# Side-chain substitutions in a nanobody against a prophage PssSM-02 protein

A largely helical site on a small protein from prophage PssSM-02 poses a problem of mixed chemistry. Leucine, isoleucine, phenylalanine and alanine side chains lie among amides and charged groups. A binder has to cover the nonpolar surface while offering partners, or access to water, to the polar groups beside it.

Target sequence: MKSPHVLIDEELEAMAHPETPLSWQAMVLKLLTEMLADQRITIEEFNHYCGRLNKIVDGRKEVA

Starting nanobody (VHH) sequence: QWQLVESGGGLVQAGGSLRLSCTASGFTLGNDLVAWYRQTAGNEREWVAFIFGPSKTNYAKSVKGRFTISRDNAKNTVYLQMNSLKPEDTAVYYCATLILDLDIVRIYDYWGQGTPVTVSS

Modelled complex:
Amino acid sequence: MKSPHVLIDEELEAMAHPETPLSWQAMVLKLLTEMLADQRITIEEFNHYCGRLNKIVDGRKEVA
Amino acid sequence: QWQLVESGGGLVQAGGSLRLSCTASGFTLGNDLVAWYRQTAGNEREWVAFIFGPSKTNYAKSVKGRFTISRDNAKNTVYLQMNSLKPEDTAVYYCATLILDLDIVRIYDYWGQGTPVTVSS
Repeated sequence: MKSPHVLIDEELEAMAHPETPLSWQAMVLKLLTEMLADQRITIEEFNHYCGRLNKIVDGRKEVA
Repeated sequence: QWQLVESGGGLVQAGGSLRLSCTASGFTLGNDLVAWYRQTAGNEREWVAFIFGPSKTNYAKSVKGRFTISRDNAKNTVYLQMNSLKPEDTAVYYCATLILDLDIVRIYDYWGQGTPVTVSS
């Protein structure tokens, strides 16, 4: 069974892939929020990952 | 115009109680994540509590057992009930939420202006 951090890293890597629709951001945010609510990550970790997600999406918009 | 507005702060003696409100206007909080933070002069904001969905809650260790977060979706409002207040609880209290803006595809943290709480000994 994978740790929450490994699962999140895999989703962030998938989100960085140019073939992944940008709308997938909503599904990743839902995953992060559910993990926070289930106490699998802390509020500090949640905020960190939301920041990483924004950076990935911003980077993809700049390439277009 | 989207706003979060905190209210209910004030001056209270140690051992007393206050109920803070965080009301959204211009958008619906619904079951979204809402968190309370607090800040004293010269320090970083400290997380206090969050609520997600109808009843998924968590609290900082320093307030667990004394503070209760709740929501009333009919009033588009999240509450922080603060009991057994201590002088150390003196701070400006802020509520915050995350907004996914679909037009520009970006997550924003949205904050109120704060409501001051003073607990006298």

All structures and outcomes here come from calculations on the interface, and none was measured in an experiment. Residues are numbered sequentially along each chain, without an antibody numbering scheme.

In the starting model, the binder's CDR1 and CDR2 loops and nearby framework meet the target between Thr33 and Asn47. Its CDR3 loop reaches across target residues from Leu22 to Leu29 and from Phe46 to Lys61. Each mutant is made from the running best and compared with it.

## Mutant 1: p.Phe52Ile

With p.Phe52Ile in CDR2, predicted binding is greatly improved. The phenylalanine rests against target Thr33 and Ala37. Isoleucine keeps both contacts and also reaches target Leu36, while binder Phe50 gains a contact with target Ile43.

A smaller, branched side chain probably fits this helical surface better than a flat ring, and may let its neighbours settle more closely. Ile52 is carried forward.

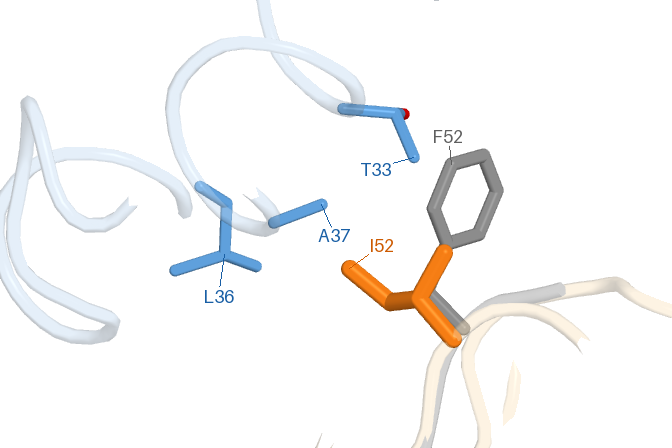
Close-up of p.Phe52Ile with target Thr33, Leu36 and Ala37, showing the old side chain in gray, the new one in orange and the target residues in blue. In every panel, a dashed line is a polar contact in that particular model; the text follows the consensus of the predictions, so the two can differ.

## Mutant 2: p.Arg106Asn

The CDR3 substitution p.Arg106Asn is strongly disfavored by the calculation. Arginine lies against target Asn54 and forms a salt bridge with target Asp58. The mutant cannot be placed reliably on the target, so its contacts are unknown.

Asparagine is short and neutral, which suggests that it supplies neither the reach nor the charge used here. The running best keeps Arg106.

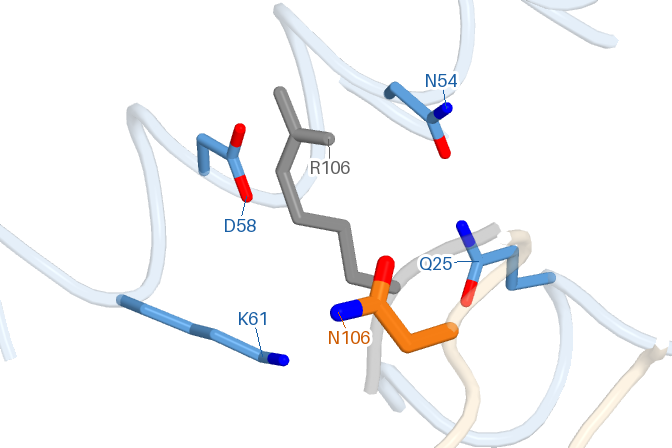
The p.Arg106Asn substitution with target Gln25, Asn54, Asp58 and Lys61.

## Mutant 3: p.Ile107Phe

A binder carrying p.Ile107Phe in CDR3 is predicted to bind much more weakly. Isoleucine nestles among target Gln25, Leu29 and Leu53, and its backbone makes a hydrogen bond to target Asn54. The calculation finds no trustworthy arrangement for the phenylalanine mutant.

Both residues are hydrophobic, so shape is the likelier difficulty: a rigid ring may not fit between these helices without displacing the backbone. Ile107 stays.

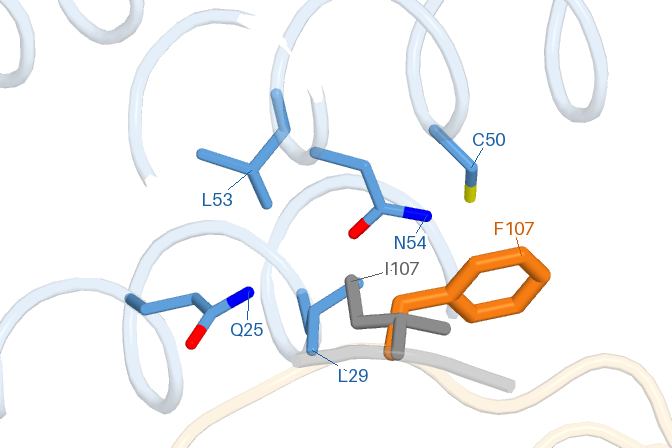
The p.Ile107Phe substitution among target Gln25, Leu29, Cys50, Leu53 and Asn54.

## Mutant 4: p.Arg106Glu

Reversing a CDR3 charge with p.Arg106Glu reduces predicted binding. Where arginine pairs with target Asp58, glutamate brings a second negative charge close to it. Glutamate does form a salt bridge with target Lys61, but the packing against target Asn54 is lost, and binder Ile107 loses contact with target Leu53.

The new ion pair apparently cannot repay the repulsion and looser packing. Asparagine fares worse still despite being neutral, so repulsion alone cannot explain this position. Arginine is retained.

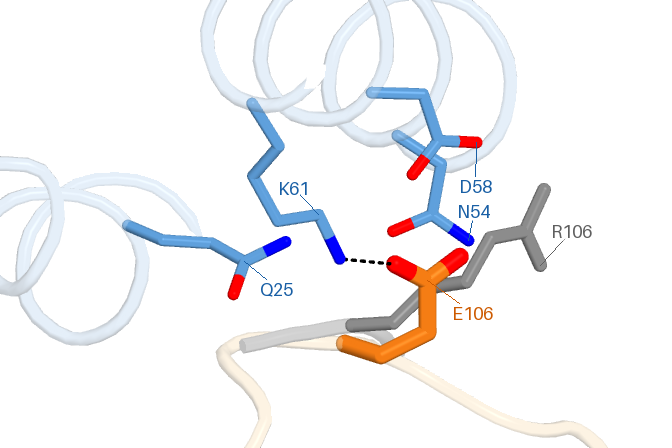
The p.Arg106Glu substitution with target Gln25, Asn54, Asp58 and Lys61.

## Mutant 5: p.Lys56Glu

In CDR2, p.Lys56Glu is expected to hurt binding severely. In the running best, lysine leans on target Ala37, next to Asp38, with which it forms a salt bridge in the starting model. The glutamate mutant yields no dependable model of the complex.

Repulsion between the new carboxylate and target Asp38 is a plausible cause, although there are no mutant contacts to confirm it. Lys56 remains.

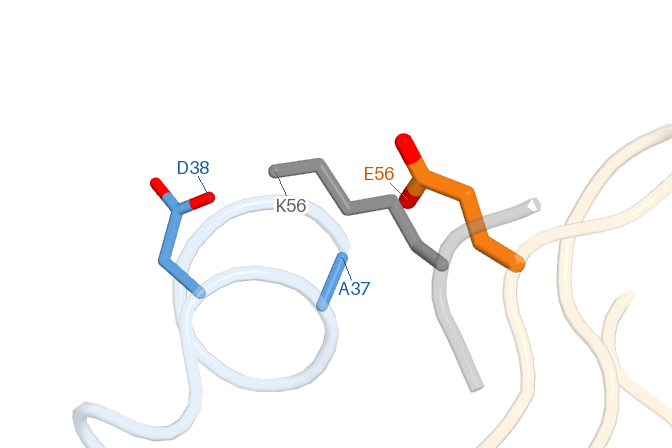
The p.Lys56Glu substitution beside target Ala37 and Asp38.

## Mutant 6: p.Val105Tyr

The calculation favors p.Val105Tyr in CDR3. In the running best, valine touches target Leu22 and Gln25, and its backbone hydrogen-bonds to target Lys61. Tyrosine lies against target Leu22 and Ser23, and the backbone hydrogen bond now goes to Gln25. Binder Ile107 meanwhile loses its contact with that glutamine.

The changed backbone partner suggests a small rearrangement of the loop, so the benefit need not come from the ring itself. Tyr105 joins Ile52 in the running best.

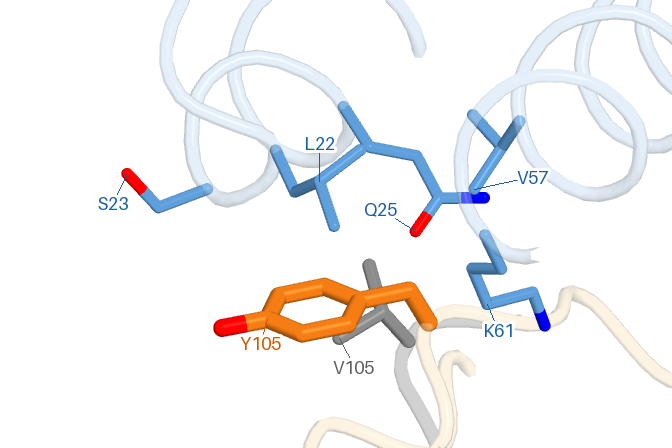
The p.Val105Tyr substitution with target Leu22, Ser23, Gln25, Val57 and Lys61.

## Mutant 7: p.Tyr105Asn

Predicted binding is essentially unchanged by p.Tyr105Asn. Asparagine gives up the tyrosine's packing against target Leu22 and Ser23 but preserves the backbone hydrogen bond to target Gln25.

Two very different side chains therefore perform alike while sharing a backbone interaction that valine lacks. That bond, or the loop shape behind it, may matter more than the aromatic contacts. The running best keeps Tyr105.

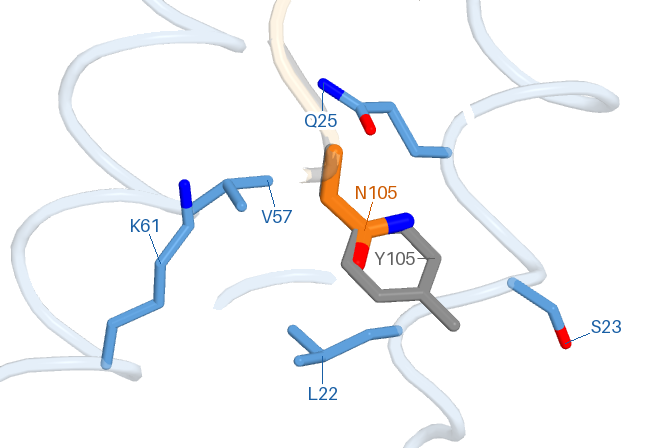
The p.Tyr105Asn substitution with target Leu22, Ser23, Gln25, Val57 and Lys61.

## Mutant 8: p.Asn58Ile

The CDR2 mutant p.Asn58Ile is predicted to bind more weakly. Asparagine only grazes Gln39, in a loop of the target, whereas isoleucine packs against it.

The added contact does not explain the loss. One possibility is that a hydrocarbon side chain screens the glutamine's amide from water without offering a hydrogen bond in return. Binder Asn58 is kept.

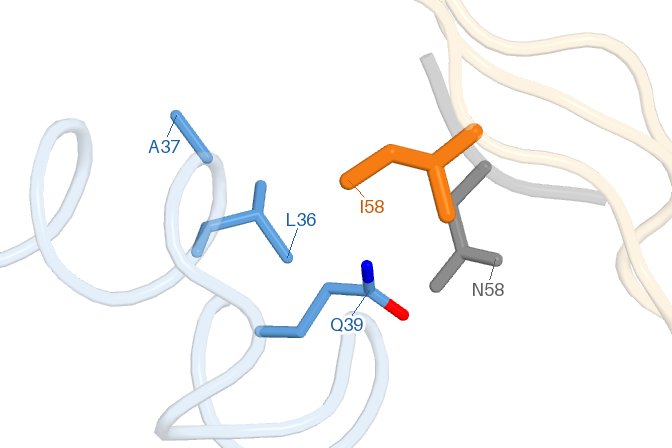
The p.Asn58Ile substitution near target Leu36, Ala37 and Gln39.

## Mutant 9: p.Asp109Trp

Near the end of CDR3, p.Asp109Trp is expected to help. Aspartate has no persistent contact with the target, while tryptophan makes a hydrogen bond to target Asn47. Elsewhere, binder Leu98 gains target Leu29 as a partner and binder Ile107 gains target Gln25 and Cys50, although binder Tyr105 loses target Ser23.

The indole has a long reach and an NH group that can donate a hydrogen bond. Its bulk may also support the neighbouring loop residues against the helices. Trp109 is carried forward with Ile52 and Tyr105.

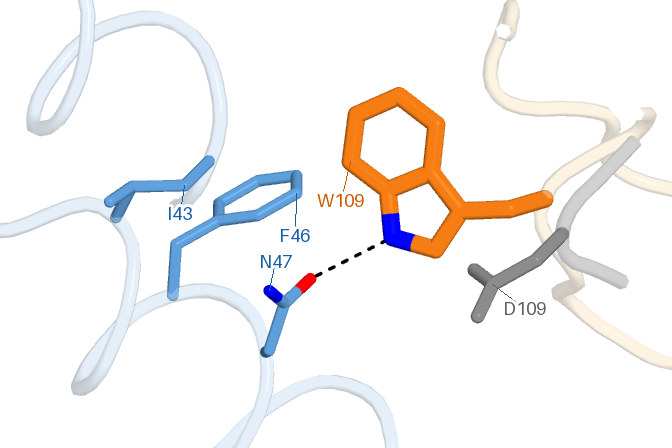
The p.Asp109Trp substitution with target Ile43, Phe46 and Asn47.

## Mutant 10: p.Lys56Trp

Introducing p.Lys56Trp into CDR2 makes little difference to predicted binding. In this background, lysine both touches target Ala37 and forms a salt bridge with target Asp38. Tryptophan keeps only the Ala37 contact.

The salt bridge thus seems dispensable, or else the broad ring compensates for it. Taken with the glutamate mutant, this suggests that avoiding a negative charge here matters more than keeping a positive one. Lys56 stays.

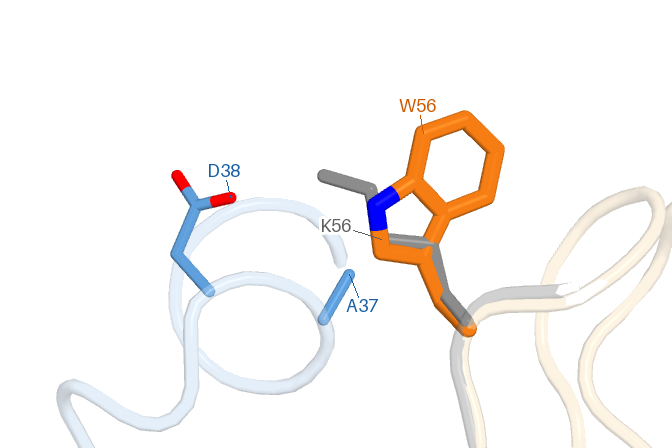
The p.Lys56Trp substitution beside target Ala37 and Asp38.

## Mutant 11: p.Trp109Leu

Predicted binding is reduced by p.Trp109Leu in CDR3. The hydrogen bond to target Asn47 disappears, and leucine finds no lasting contact to replace it.

Leucine is shorter than tryptophan and has no side-chain donor, so hydrophobic character alone appears insufficient here. The running best retains Trp109.

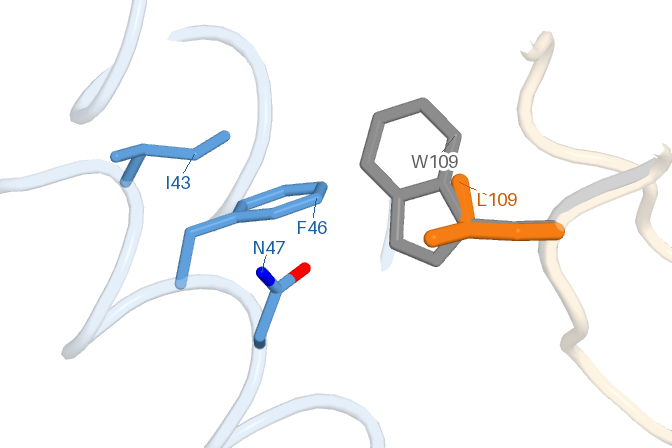
The p.Trp109Leu substitution with target Ile43, Phe46 and Asn47.

## Mutant 12: p.Tyr105Asn

With Trp109 now present, p.Tyr105Asn is neither favored nor disfavored by the calculation. The tyrosine's contact with target Leu22 is lost, as is that of binder Ile107 with target Gln25. The backbone at position 105 still hydrogen-bonds to Gln25.

The same outcome in two backgrounds strengthens the inference that the ring is not essential. Tyr105 remains in place.

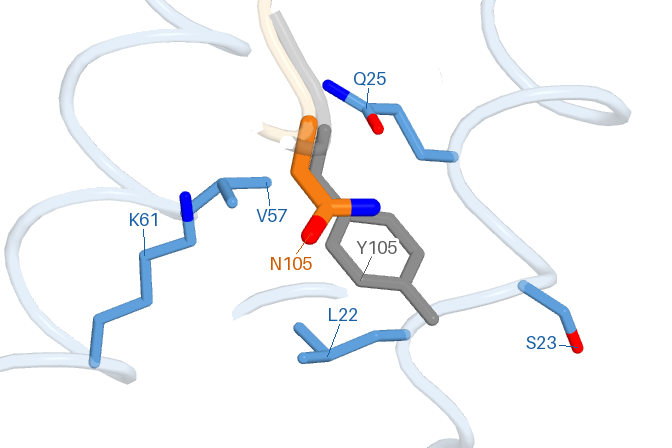
The p.Tyr105Asn substitution alongside target Leu22, Ser23, Gln25, Val57 and Lys61.

## Mutant 13: p.Thr57Ile

The CDR2 substitution p.Thr57Ile leaves predicted binding about the same. Threonine and isoleucine each make only glancing contact with target Gln39.

Both branch at the beta carbon, and trading a hydroxyl for more hydrocarbon probably matters little at the fringe of the interface. Thr57 is retained.

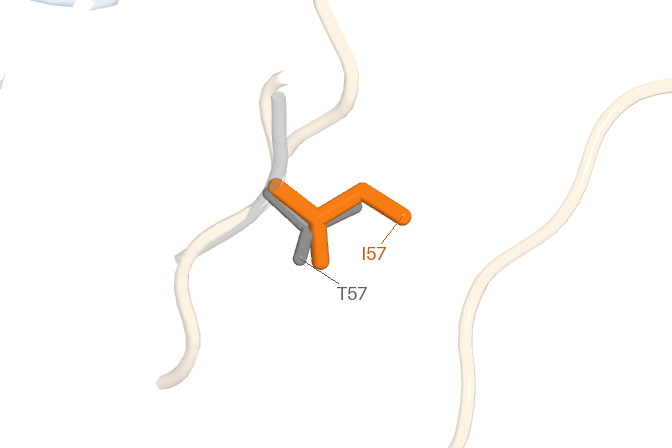
The p.Thr57Ile substitution, with no target residue near enough to be drawn.

## Mutant 14: p.Trp109Ser

The calculation disfavors p.Trp109Ser in CDR3. Serine loses the hydrogen bond to target Asn47 and makes no stable contact of its own. Binder Leu98 also parts from target Leu29, and binder Ile107 from target Gln25 and Cys50, the same contacts that appear when tryptophan is introduced.

Serine can donate a hydrogen bond but is probably too short to deliver it or to brace the loop. Trp109 stays.

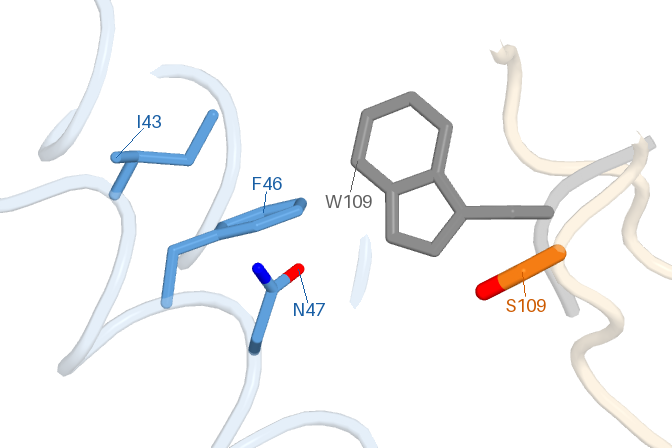
The p.Trp109Ser substitution with target Ile43, Phe46 and Asn47.

## Mutant 15: p.Leu98Val

A binder with p.Leu98Val, early in CDR3, is predicted to bind about as tightly as the running best. Valine touches target Leu29 and Phe46 just as leucine does, and binder Trp109 gains packing against target Asn47.

This nonpolar patch seems to accept either branched aliphatic side chain, even though valine is one carbon smaller. Leu98 is kept.

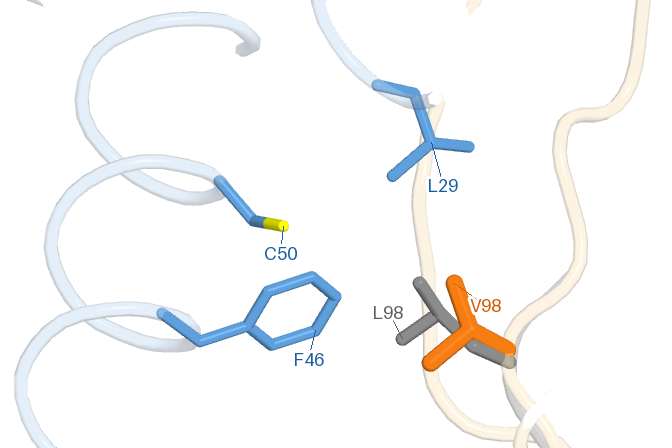
The p.Leu98Val substitution with target Leu29, Phe46 and Cys50.

## Mutant 16: p.Ile104Leu

Exchanging isomers in CDR3 with p.Ile104Leu has no appreciable effect on predicted binding. Both residues engage target Lys61 through a backbone hydrogen bond.

Moving a side-chain branch would be expected to leave such a bond intact, provided the loop keeps its shape. Ile104 remains.

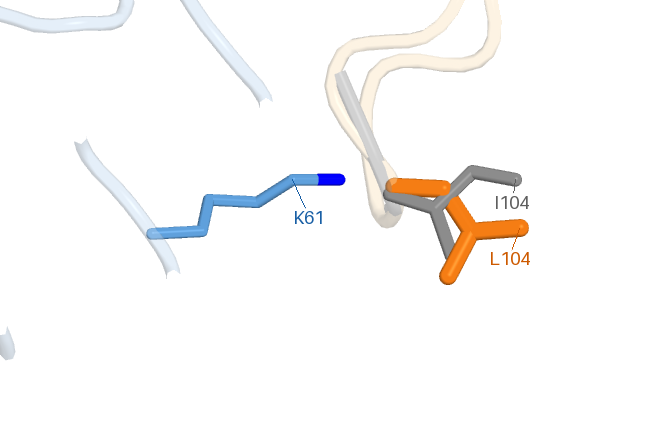
The p.Ile104Leu substitution beside target Lys61.

## The resulting design

The overall best is mutant 9, p.Phe52Ile + p.Val105Tyr + p.Asp109Trp. It is predicted to bind far more tightly than the starting nanobody, and its interface is modelled with confidence.

Final sequence: QWQLVESGGGLVQAGGSLRLSCTASGFTLGNDLVAWYRQTAGNEREWVAFIIGPSKTNYAKSVKGRFTISRDNAKNTVYLQMNSLKPEDTAVYYCATLILDLDIYRIYWYWGQGTPVTVSS

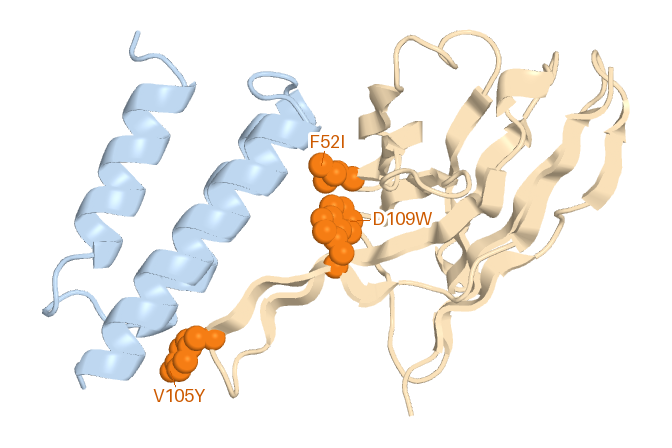
The whole final complex, with the target in pale blue, the binder in pale orange and the side chains that differ from the start as orange spheres.

## What this target wants from a binder

The predictions favor branched aliphatic side chains at two positions against the helices. Binder Ile52 covers target Thr33, Leu36 and Ala37, while binder Ile107 sits among target Gln25, Leu29, Cys50 and Leu53. Either leucine or valine serves at binder position 98. Binder Leu33, Trp47, Phe50 and Leu100 supply further packing, and Tyr37 a hydrogen bond, but their preferences are untested.

Among the polar interactions, the calculation favors long side chains that reach their partners: binder Arg106 for target Asp58, and binder Trp109 for target Asn47. Backbone hydrogen bonds link binder positions 104, 105 and 107 to target Lys61, Gln25 and Asn54, respectively. Position 104 accepts isoleucine or leucine, and at 105 tyrosine is favored over valine, with asparagine doing about as well as tyrosine.

The predictions argue most strongly against phenylalanine at binder positions 52 and 107, asparagine at 106 and glutamate at 56, where lysine and tryptophan are both acceptable. They also disfavor glutamate at 106, isoleucine at 58, and aspartate, leucine or serine at 109.